# Mutating a nanobody against a PqqD family protein

The target is a PqqD family protein from Ignavibacteriota.

Target sequence: MSTFFIPENLAVSDSGFLFLPNTGETFSLNEMGRVIFRMLQQKRSEEEIIAEICSEYQVDRSIVSRDVDDFVSQLKNYSLIKVA

Starting nanobody, numbered sequentially rather than by an antibody scheme: QVQLQESGGGLVMTGGSLRLSCAVSGRASGIYAMAWFRQAPGKEREFVSGMILGDGITYSADSVKDRFTISRDKTKNTVYLQMNSLKPEDTAVYYCAAVRNATAIRFGDESDYDYWGQGTQVTVSS

Folding the sequences together gives this model.
Amino acid sequence: MSTFFIPENLAVSDSGFLFLPNTGETFSLNEMGRVIFRMLQQKRSEEEIIAEICSEYQVDRSIVSRDVDDFVSQLKNYSLIKVA
Amino acid sequence: QVQLQESGGGLVMTGGSLRLSCAVSGRASGIYAMAWFRQAPGKEREFVSGMILGDGITYSADSVKDRFTISRDKTKNTVYLQMNSLKPEDTAVYYCAAVRNATAIRFGDESDYDYWGQGTQVTVSS
Repeated sequence: MSTFFIPENLAVSDSGFLFLPNTGETFSLNEMGRVIFRMLQQKRSEEEIIAEICSEYQVDRSIVSRDVDDFVSQLKNYSLIKVA
Repeated sequence: QVQLQESGGGLVMTGGSLRLSCAVSGRASGIYAMAWFRQAPGKEREFVSGMILGDGITYSADSVKDRFTISRDKTKNTVYLQMNSLKPEDTAVYYCAAVRNATAIRFGDESDYDYWGQGTQVTVSS
């Protein structure tokens, strides 16, 4: 079971603008990125996120799984999330 | 395919102003973000200012945020960089960059942008 945490020092705006105070870096998330990030903030597992997107958007699971994996990896690379 | 063409560069005196334009052609729908980068002689290319096209949110590097403004004309598929109070250290080739279908971007990361223009020279004389 994979669980992710949002760093406490991450500043997040309502519009999906993200700011890392320690590096001064600024990020933006598109609509789907904001949907996924919201579920991460709610402490949903990757498996739960994939299932919810498949249900809500009627998209093939293999596509959703790949896209979620890629996005999560991108967030880790940016230091916007951490693995528990 | 997306093509970007910068214009508006040139020679300007310190304290002057220029407005750069980036015309977007080809399949411009679906562009998530656009940005301006610049590269001075002997330096790495650096982020200047960027915009998320869907909601118009902008972000500029600290060194220019009080002087440069990024804007967009939705009807002309054109993004602008208004550069005021220009300094000799602003001398560089300015590049327009764009990305389609991105879930997230780091504004200052060149690798997050897939499409680039050829650049336009801005020279600020003292």

All structures and binding effects described here are computed predictions, and none has been measured.

## Mutant 1

The starting nanobody has no reliable pose, so its contacts are unknown. What do F107->M and D112->E, both in its CDR3, do?

Result: The pair is expected to help, and this becomes the working design. M107 lies against target F17, T26 and F27, with a backbone hydrogen bond to T26, while E112 hydrogen-bonds to target Y78. Methionine's flexibility and glutamate's longer reach may both contribute.

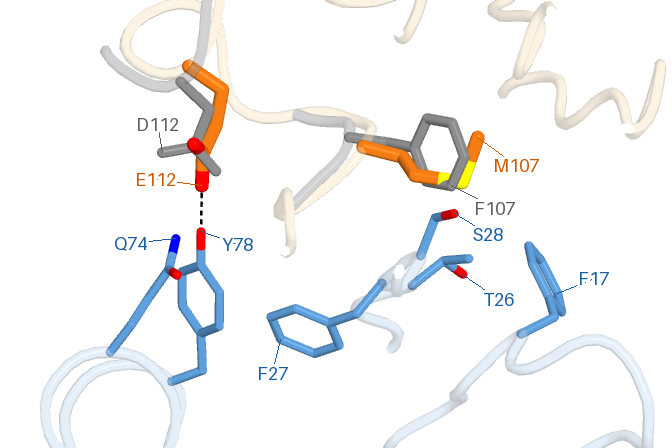
F107->M and D112->E near target F17, T26, F27 and Y78, with old side chains gray, new ones orange and target residues blue. The close-ups each come from a single predicted structure, whose polar contacts are dashed; only those that persist from model to model count as bonds in the text.

## Mutant 2

I57 in CDR2 rests on target F17, and the backbone of A104 in CDR3 hydrogen-bonds to target Q74. How do I57->A and A104->L fare?

Result: They are expected to hurt. A57 still touches F17, and L104 nestles among target F27, L29, F71, Q74, L75, Y78 and L80, but without the backbone bond. Binder I52 gains contact with F17, and binder Y59 and N101 gain hydrogen bonds to target T26 and N30. However, binder Y32 and I52 stop packing against target S28, so leucine's bulk may displace the loops.

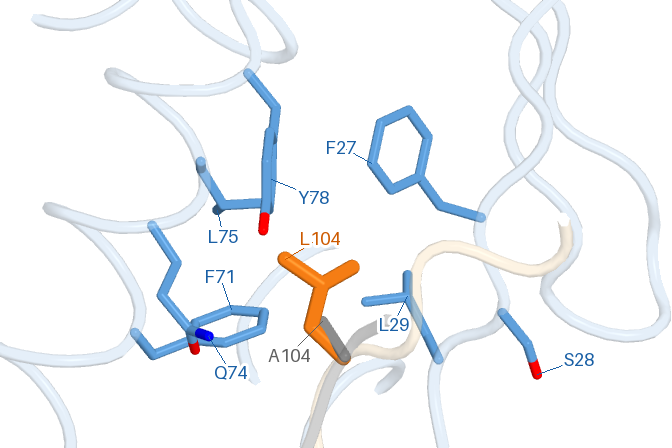
A104->L among target F27, L29, F71, Q74 and Y78.

## Mutant 3

In CDR3, I105 pairs its backbone with target S28, while R106 lies against target E25, F27 and Y78 and forms a salt bridge with E25. What about I105->V with R106->L?

Result: This is expected to hurt badly, and no reliable pose emerges. Valine should preserve backbone pairing, so leucine's inability to form the salt bridge is the likelier cause.

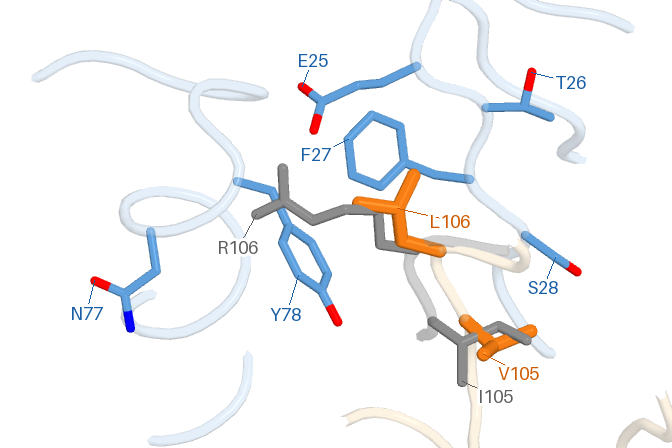
R106->L and I105->V, overlaid on the earlier pose, near target E25, F27, S28 and Y78.

## Mutant 4

A104 bonds to target Q74 through its backbone, and R106 pairs with target E25. What if A104->S accompanies R106->L?

Result: The mutations are expected to hurt greatly, leaving the docking uncertain. The positive charge is gone again, and serine may also sit poorly beside a largely nonpolar patch.

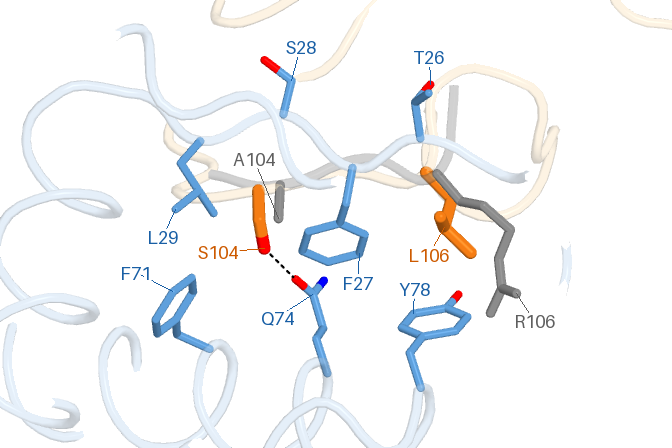
R106->L and A104->S near target F27, L29, F71, Q74 and Y78.

## Mutant 5

Y32 in CDR1 touches target S28 and N30, hydrogen-bonding to S28 and to the backbone of L29 and N30. R106 supplies the salt bridge. How do Y32->H and R106->K compare?

Result: They are expected to hurt, and the pose is unresolved. Histidine is shorter than tyrosine, and lysine keeps the charge but lacks arginine's flat, hydrogen-bonding tip. Either could matter.

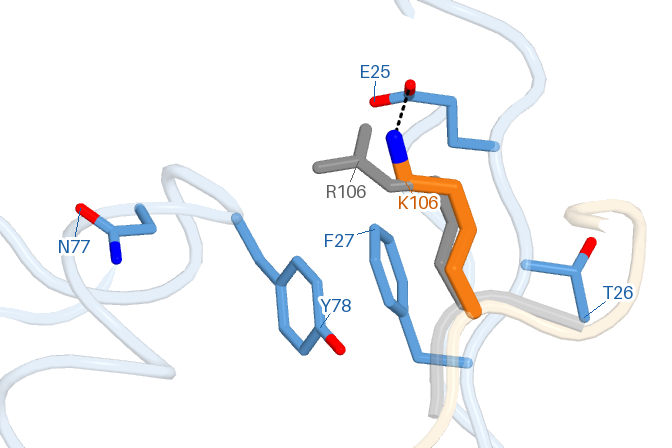
R106->K near target E25, F27 and Y78.

## Mutant 6

T103 in CDR3 pairs its backbone with target N30 and touches both N30 and F71, while R106 reaches target E25. What follows from T103->N and R106->P?

Result: The combination is expected to hurt severely, with no dependable pose. Proline removes the charge and constrains the backbone, and asparagine may be too polar for F71.

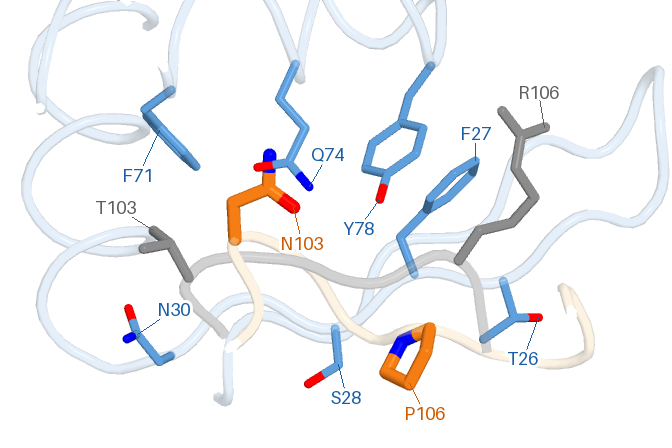
T103->N and R106->P, overlaid on the earlier pose, near target F27, N30, F71 and Y78.

## Mutant 7

The backbone of A102 in CDR3 hydrogen-bonds to target N30, and R106 spans target E25, F27 and Y78. What do A102->D and R106->I do?

Result: They are expected to hurt a great deal, and the nanobody cannot be placed reliably. Swapping a positive charge for a nearby negative one probably suits a site containing E25 poorly.

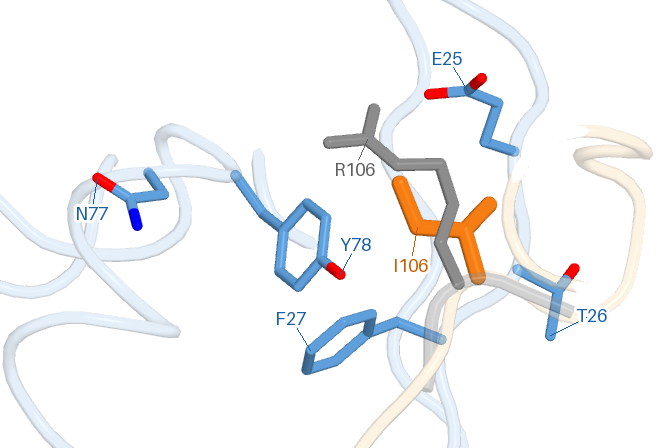
R106->I beside target E25, F27 and Y78.

## Mutant 8

Y32 hydrogen-bonds along target S28 to N30, and I57 touches target F17. How does Y32->H fare with I57->A?

Result: This pairing is expected to hurt badly, and its pose is uncertain. Mutant 2 still docked with A57, which casts suspicion on the loss of tyrosine's hydroxyl and reach.

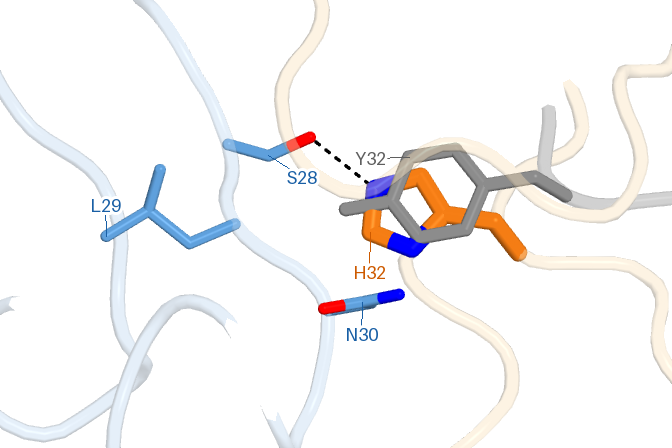
Y32->H beside target S28, L29 and N30.

## Mutant 9

D55 in CDR2 only grazes target S15, whereas Y32 engages target S28 to N30. What happens with Y32->H and D55->Y?

Result: Together they are expected to hurt greatly, with no clear docking. Histidine again may fall short of tyrosine's partners, though added bulk at binder position 55 could also interfere.

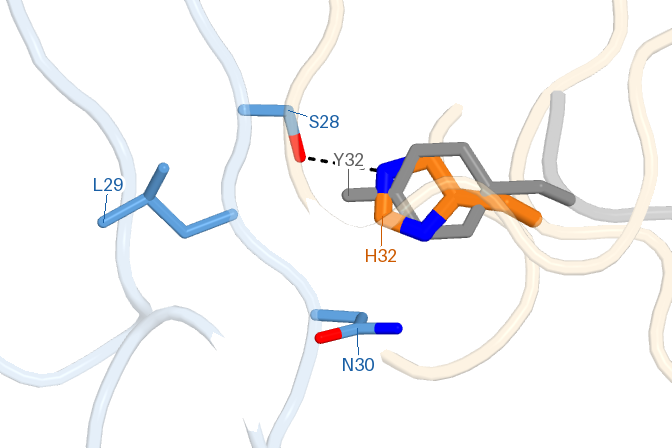
Y32->H with target S28, L29 and N30.

## Mutant 10

Y32 and T103 both contact target N30, and T103 also meets target F71. What about Y32->S with T103->D?

Result: The mutant is expected to hurt binding severely and has no trustworthy pose. Serine's hydroxyl probably cannot reach as far as tyrosine's, and aspartate would put a charge beside an aromatic ring.

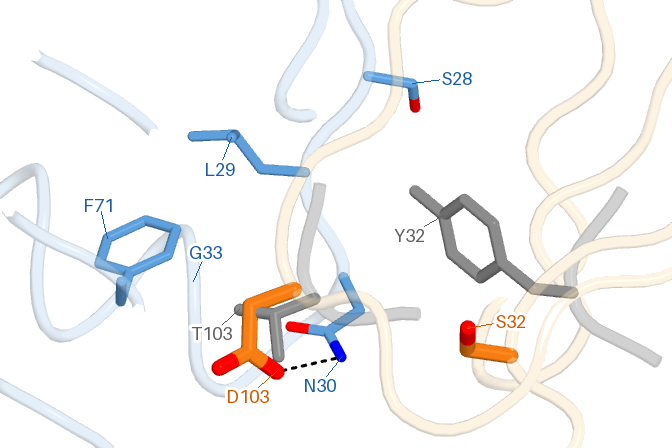
T103->D and Y32->S near target S28, N30 and F71.

## Mutant 11

In CDR2, I52 leans on target S28 and Y59 on target T26. How do I52->S and Y59->L fare?

Result: They are expected to hurt substantially, leaving the pose undefined. Both side chains shrink, probably covering less of the target's strand.

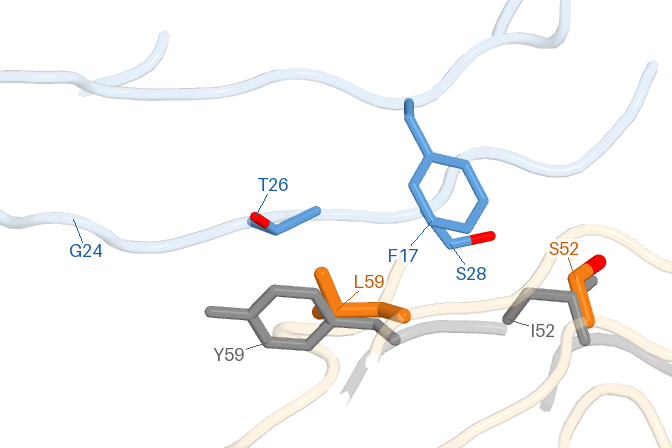
Y59->L and I52->S near target F17, T26 and S28.

## Mutant 12

I52 touches target S28, while M107 meets target F17, T26 and F27 and pairs its backbone with T26. What do I52->S and M107->L do?

Result: This change is expected to hurt badly, and no reliable complex appears. Serine gives up nonpolar surface, and branched leucine may not fit where slender methionine does.

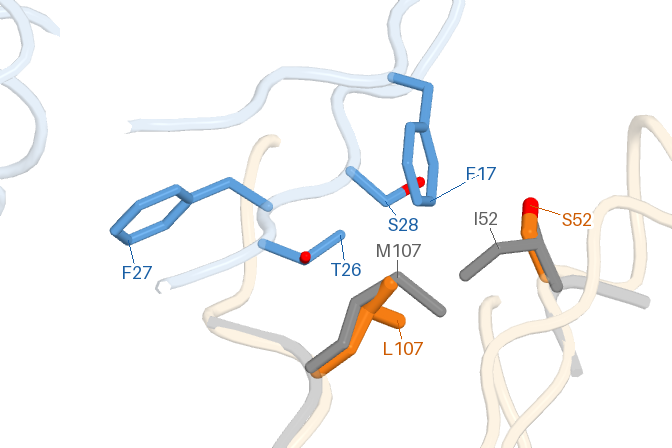
M107->L and I52->S near target F17, T26, F27 and S28.

## Mutant 13

I52 sits against target S28, and R106 forms its salt bridge with target E25. What follows from I52->Q and R106->H?

Result: The two are expected to hurt greatly, with the docking unresolved. Glutamine makes a nonpolar contact polar, while histidine is shorter than arginine and mostly uncharged. Their effects cannot be separated.

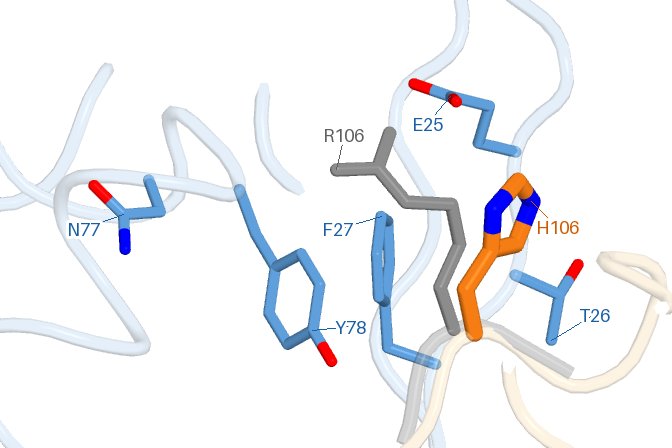
R106->H near target E25, F27 and Y78.

## Mutant 14

A104's backbone bonds to target Q74, and R106 lies along target E25, F27 and Y78. How does A104->L fare with R106->P?

Result: It is expected to hurt, and the pose is unreliable. The setback is smaller than in mutant 6, which also has P106. Leucine's nonpolar surface might partly compensate, but no contacts confirm this.

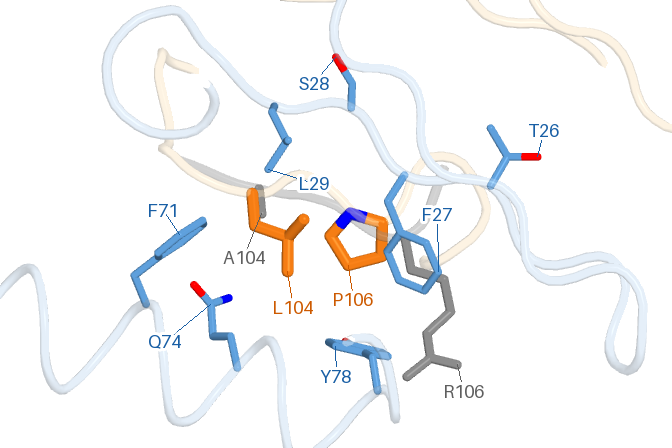
A104->L and R106->P near target F27, L29, F71, Q74 and Y78.

## Mutant 15

I105 pairs its backbone with target S28, and E112 hydrogen-bonds to target Y78. What about I105->M with E112->W?

Result: These mutations are expected to hurt severely and yield no dependable pose. Tryptophan cannot accept glutamate's hydrogen bond, and methionine lacks the branching near the backbone that favors a strand shape.

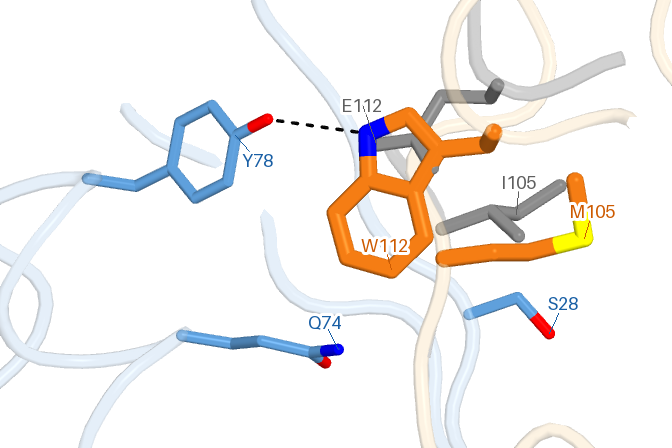
E112->W and I105->M near target S28, Q74 and Y78.

## Mutant 16

Y32 hydrogen-bonds to target S28, L29 and N30, and E112 to target Y78. What do Y32->W and E112->Q do?

Result: The pair is expected to hurt badly, and its placement is uncertain. Tryptophan is bulkier and has no hydroxyl, while neutral glutamine is a weaker acceptor than glutamate, so both sets of bonds may suffer.

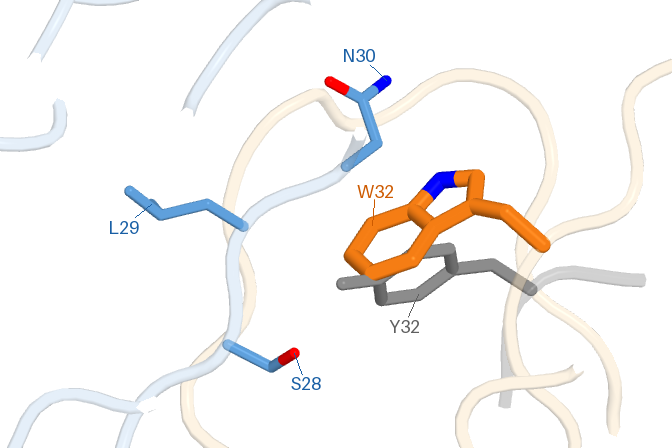
Y32->W beside target S28, L29 and N30.

## Mutant 17

In CDR2, G54 makes no lasting contact with the target, and I57 rests on target F17. How do G54->S and I57->A fare?

Result: They are expected to help greatly, and this becomes the working design. S54 has no consistent partner either, and A57 still touches F17. Binder I52 now reaches F17 too, and binder Y59 hydrogen-bonds to target T26. Both gains also appeared in mutant 2, suggesting that alanine lets its neighbors settle closer. Serine may steady the loop, but neither mutation is tested alone.

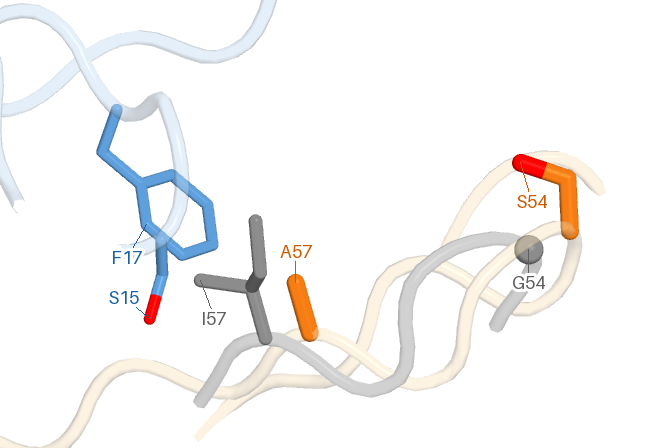
I57->A and G54->S near target S15 and F17.

## Mutant 18

T103 touches target N30 and F71, and the backbones of T103 and I105 pair with target N30 and S28, respectively. What happens with T103->M and I105->V?

Result: The combination is expected to help and is carried forward as the working design. Both backbone pairings remain, and M103 additionally reaches target M32. A longer nonpolar side chain probably suits this helical patch, while valine keeps isoleucine's strand-friendly branching. Its presence here also points to R106->L as the trouble in mutant 3.

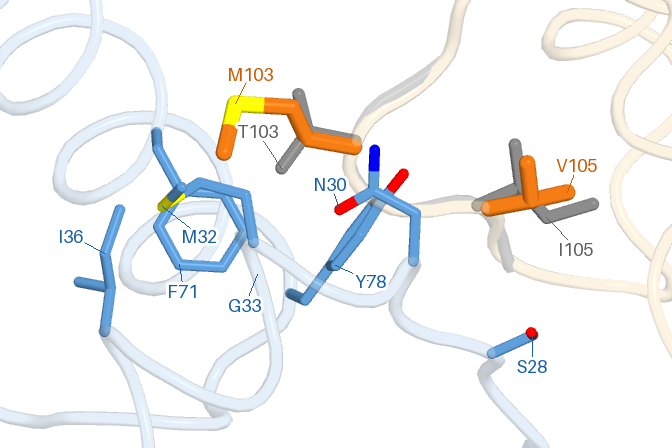
T103->M and I105->V near target S28, N30, M32 and F71.

## Mutant 19

M103 contacts target N30, M32 and F71. R106 lies against target E25, F27 and Y78, with a salt bridge to E25 and a backbone hydrogen bond to Y78. What do M103->P and R106->L do?

Result: They are expected to hurt a great deal. P103 keeps the backbone bond to N30 but trades its packing partners for target D67. L106 touches the same residues as arginine but loses both polar links.

Binder A104 gains packing on target F27 and F71 while losing its bond to Q74, and binder N101 gains a bond to N30. Binder Y32 loses its bond to target L29, and binder I52 leaves target S28. The loops seem to shift, and the new contacts apparently cannot replace those lost.

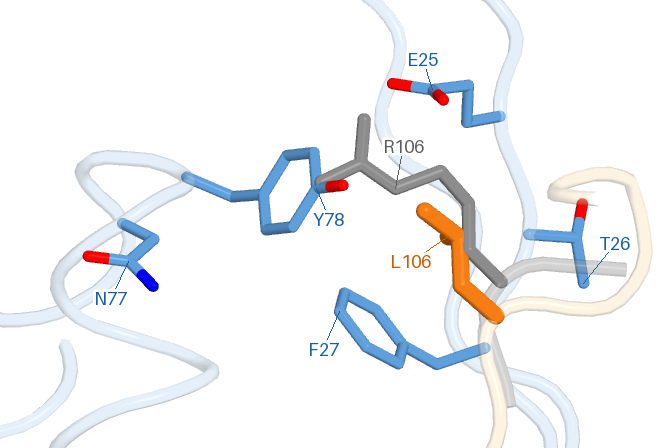
R106->L beside target E25, F27 and Y78.

## What does this target want from a binder?

The best design is mutant 18, carrying G54->S, I57->A, T103->M, I105->V, F107->M and D112->E. It is predicted to bind far better than the start, with a confidently modelled interface.

Final sequence: QVQLQESGGGLVMTGGSLRLSCAVSGRASGIYAMAWFRQAPGKEREFVSGMILSDGATYSADSVKDRFTISRDKTKNTVYLQMNSLKPEDTAVYYCAAVRNAMAVRMGDESEYDYWGQGTQVTVSS

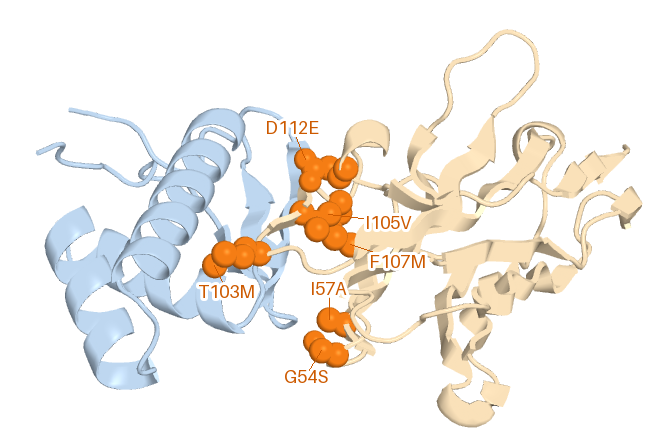
The final complex, with the target pale blue, the binder pale orange and side chains that differ from the start as orange spheres.

The predictions favor a CDR3 running along the target's strand, with the backbones of binder M103, V105 and M107 paired to target N30, S28 and T26. They favor flexible nonpolar side chains at binder positions 103 and 107, facing target M32 and F71 and target F17 and F27, respectively. Valine or isoleucine suits binder position 105, and alanines at 102 and 104 go with backbone bonds to target N30 and Q74.

The favored polar anchors are binder R106 for target E25, binder E112 for target Y78, and binder Y32 for target S28 to N30. In CDR2, the preferred arrangement has I52, a small A57 and Y59 around target F17, accompanied by S54.

The predictions argue against replacing binder Y32, I52 or R106, putting polar residues or proline at 103, and adding bulk at 104. Because every mutant changes two residues, these preferences are inferences, best supported where different pairings agree.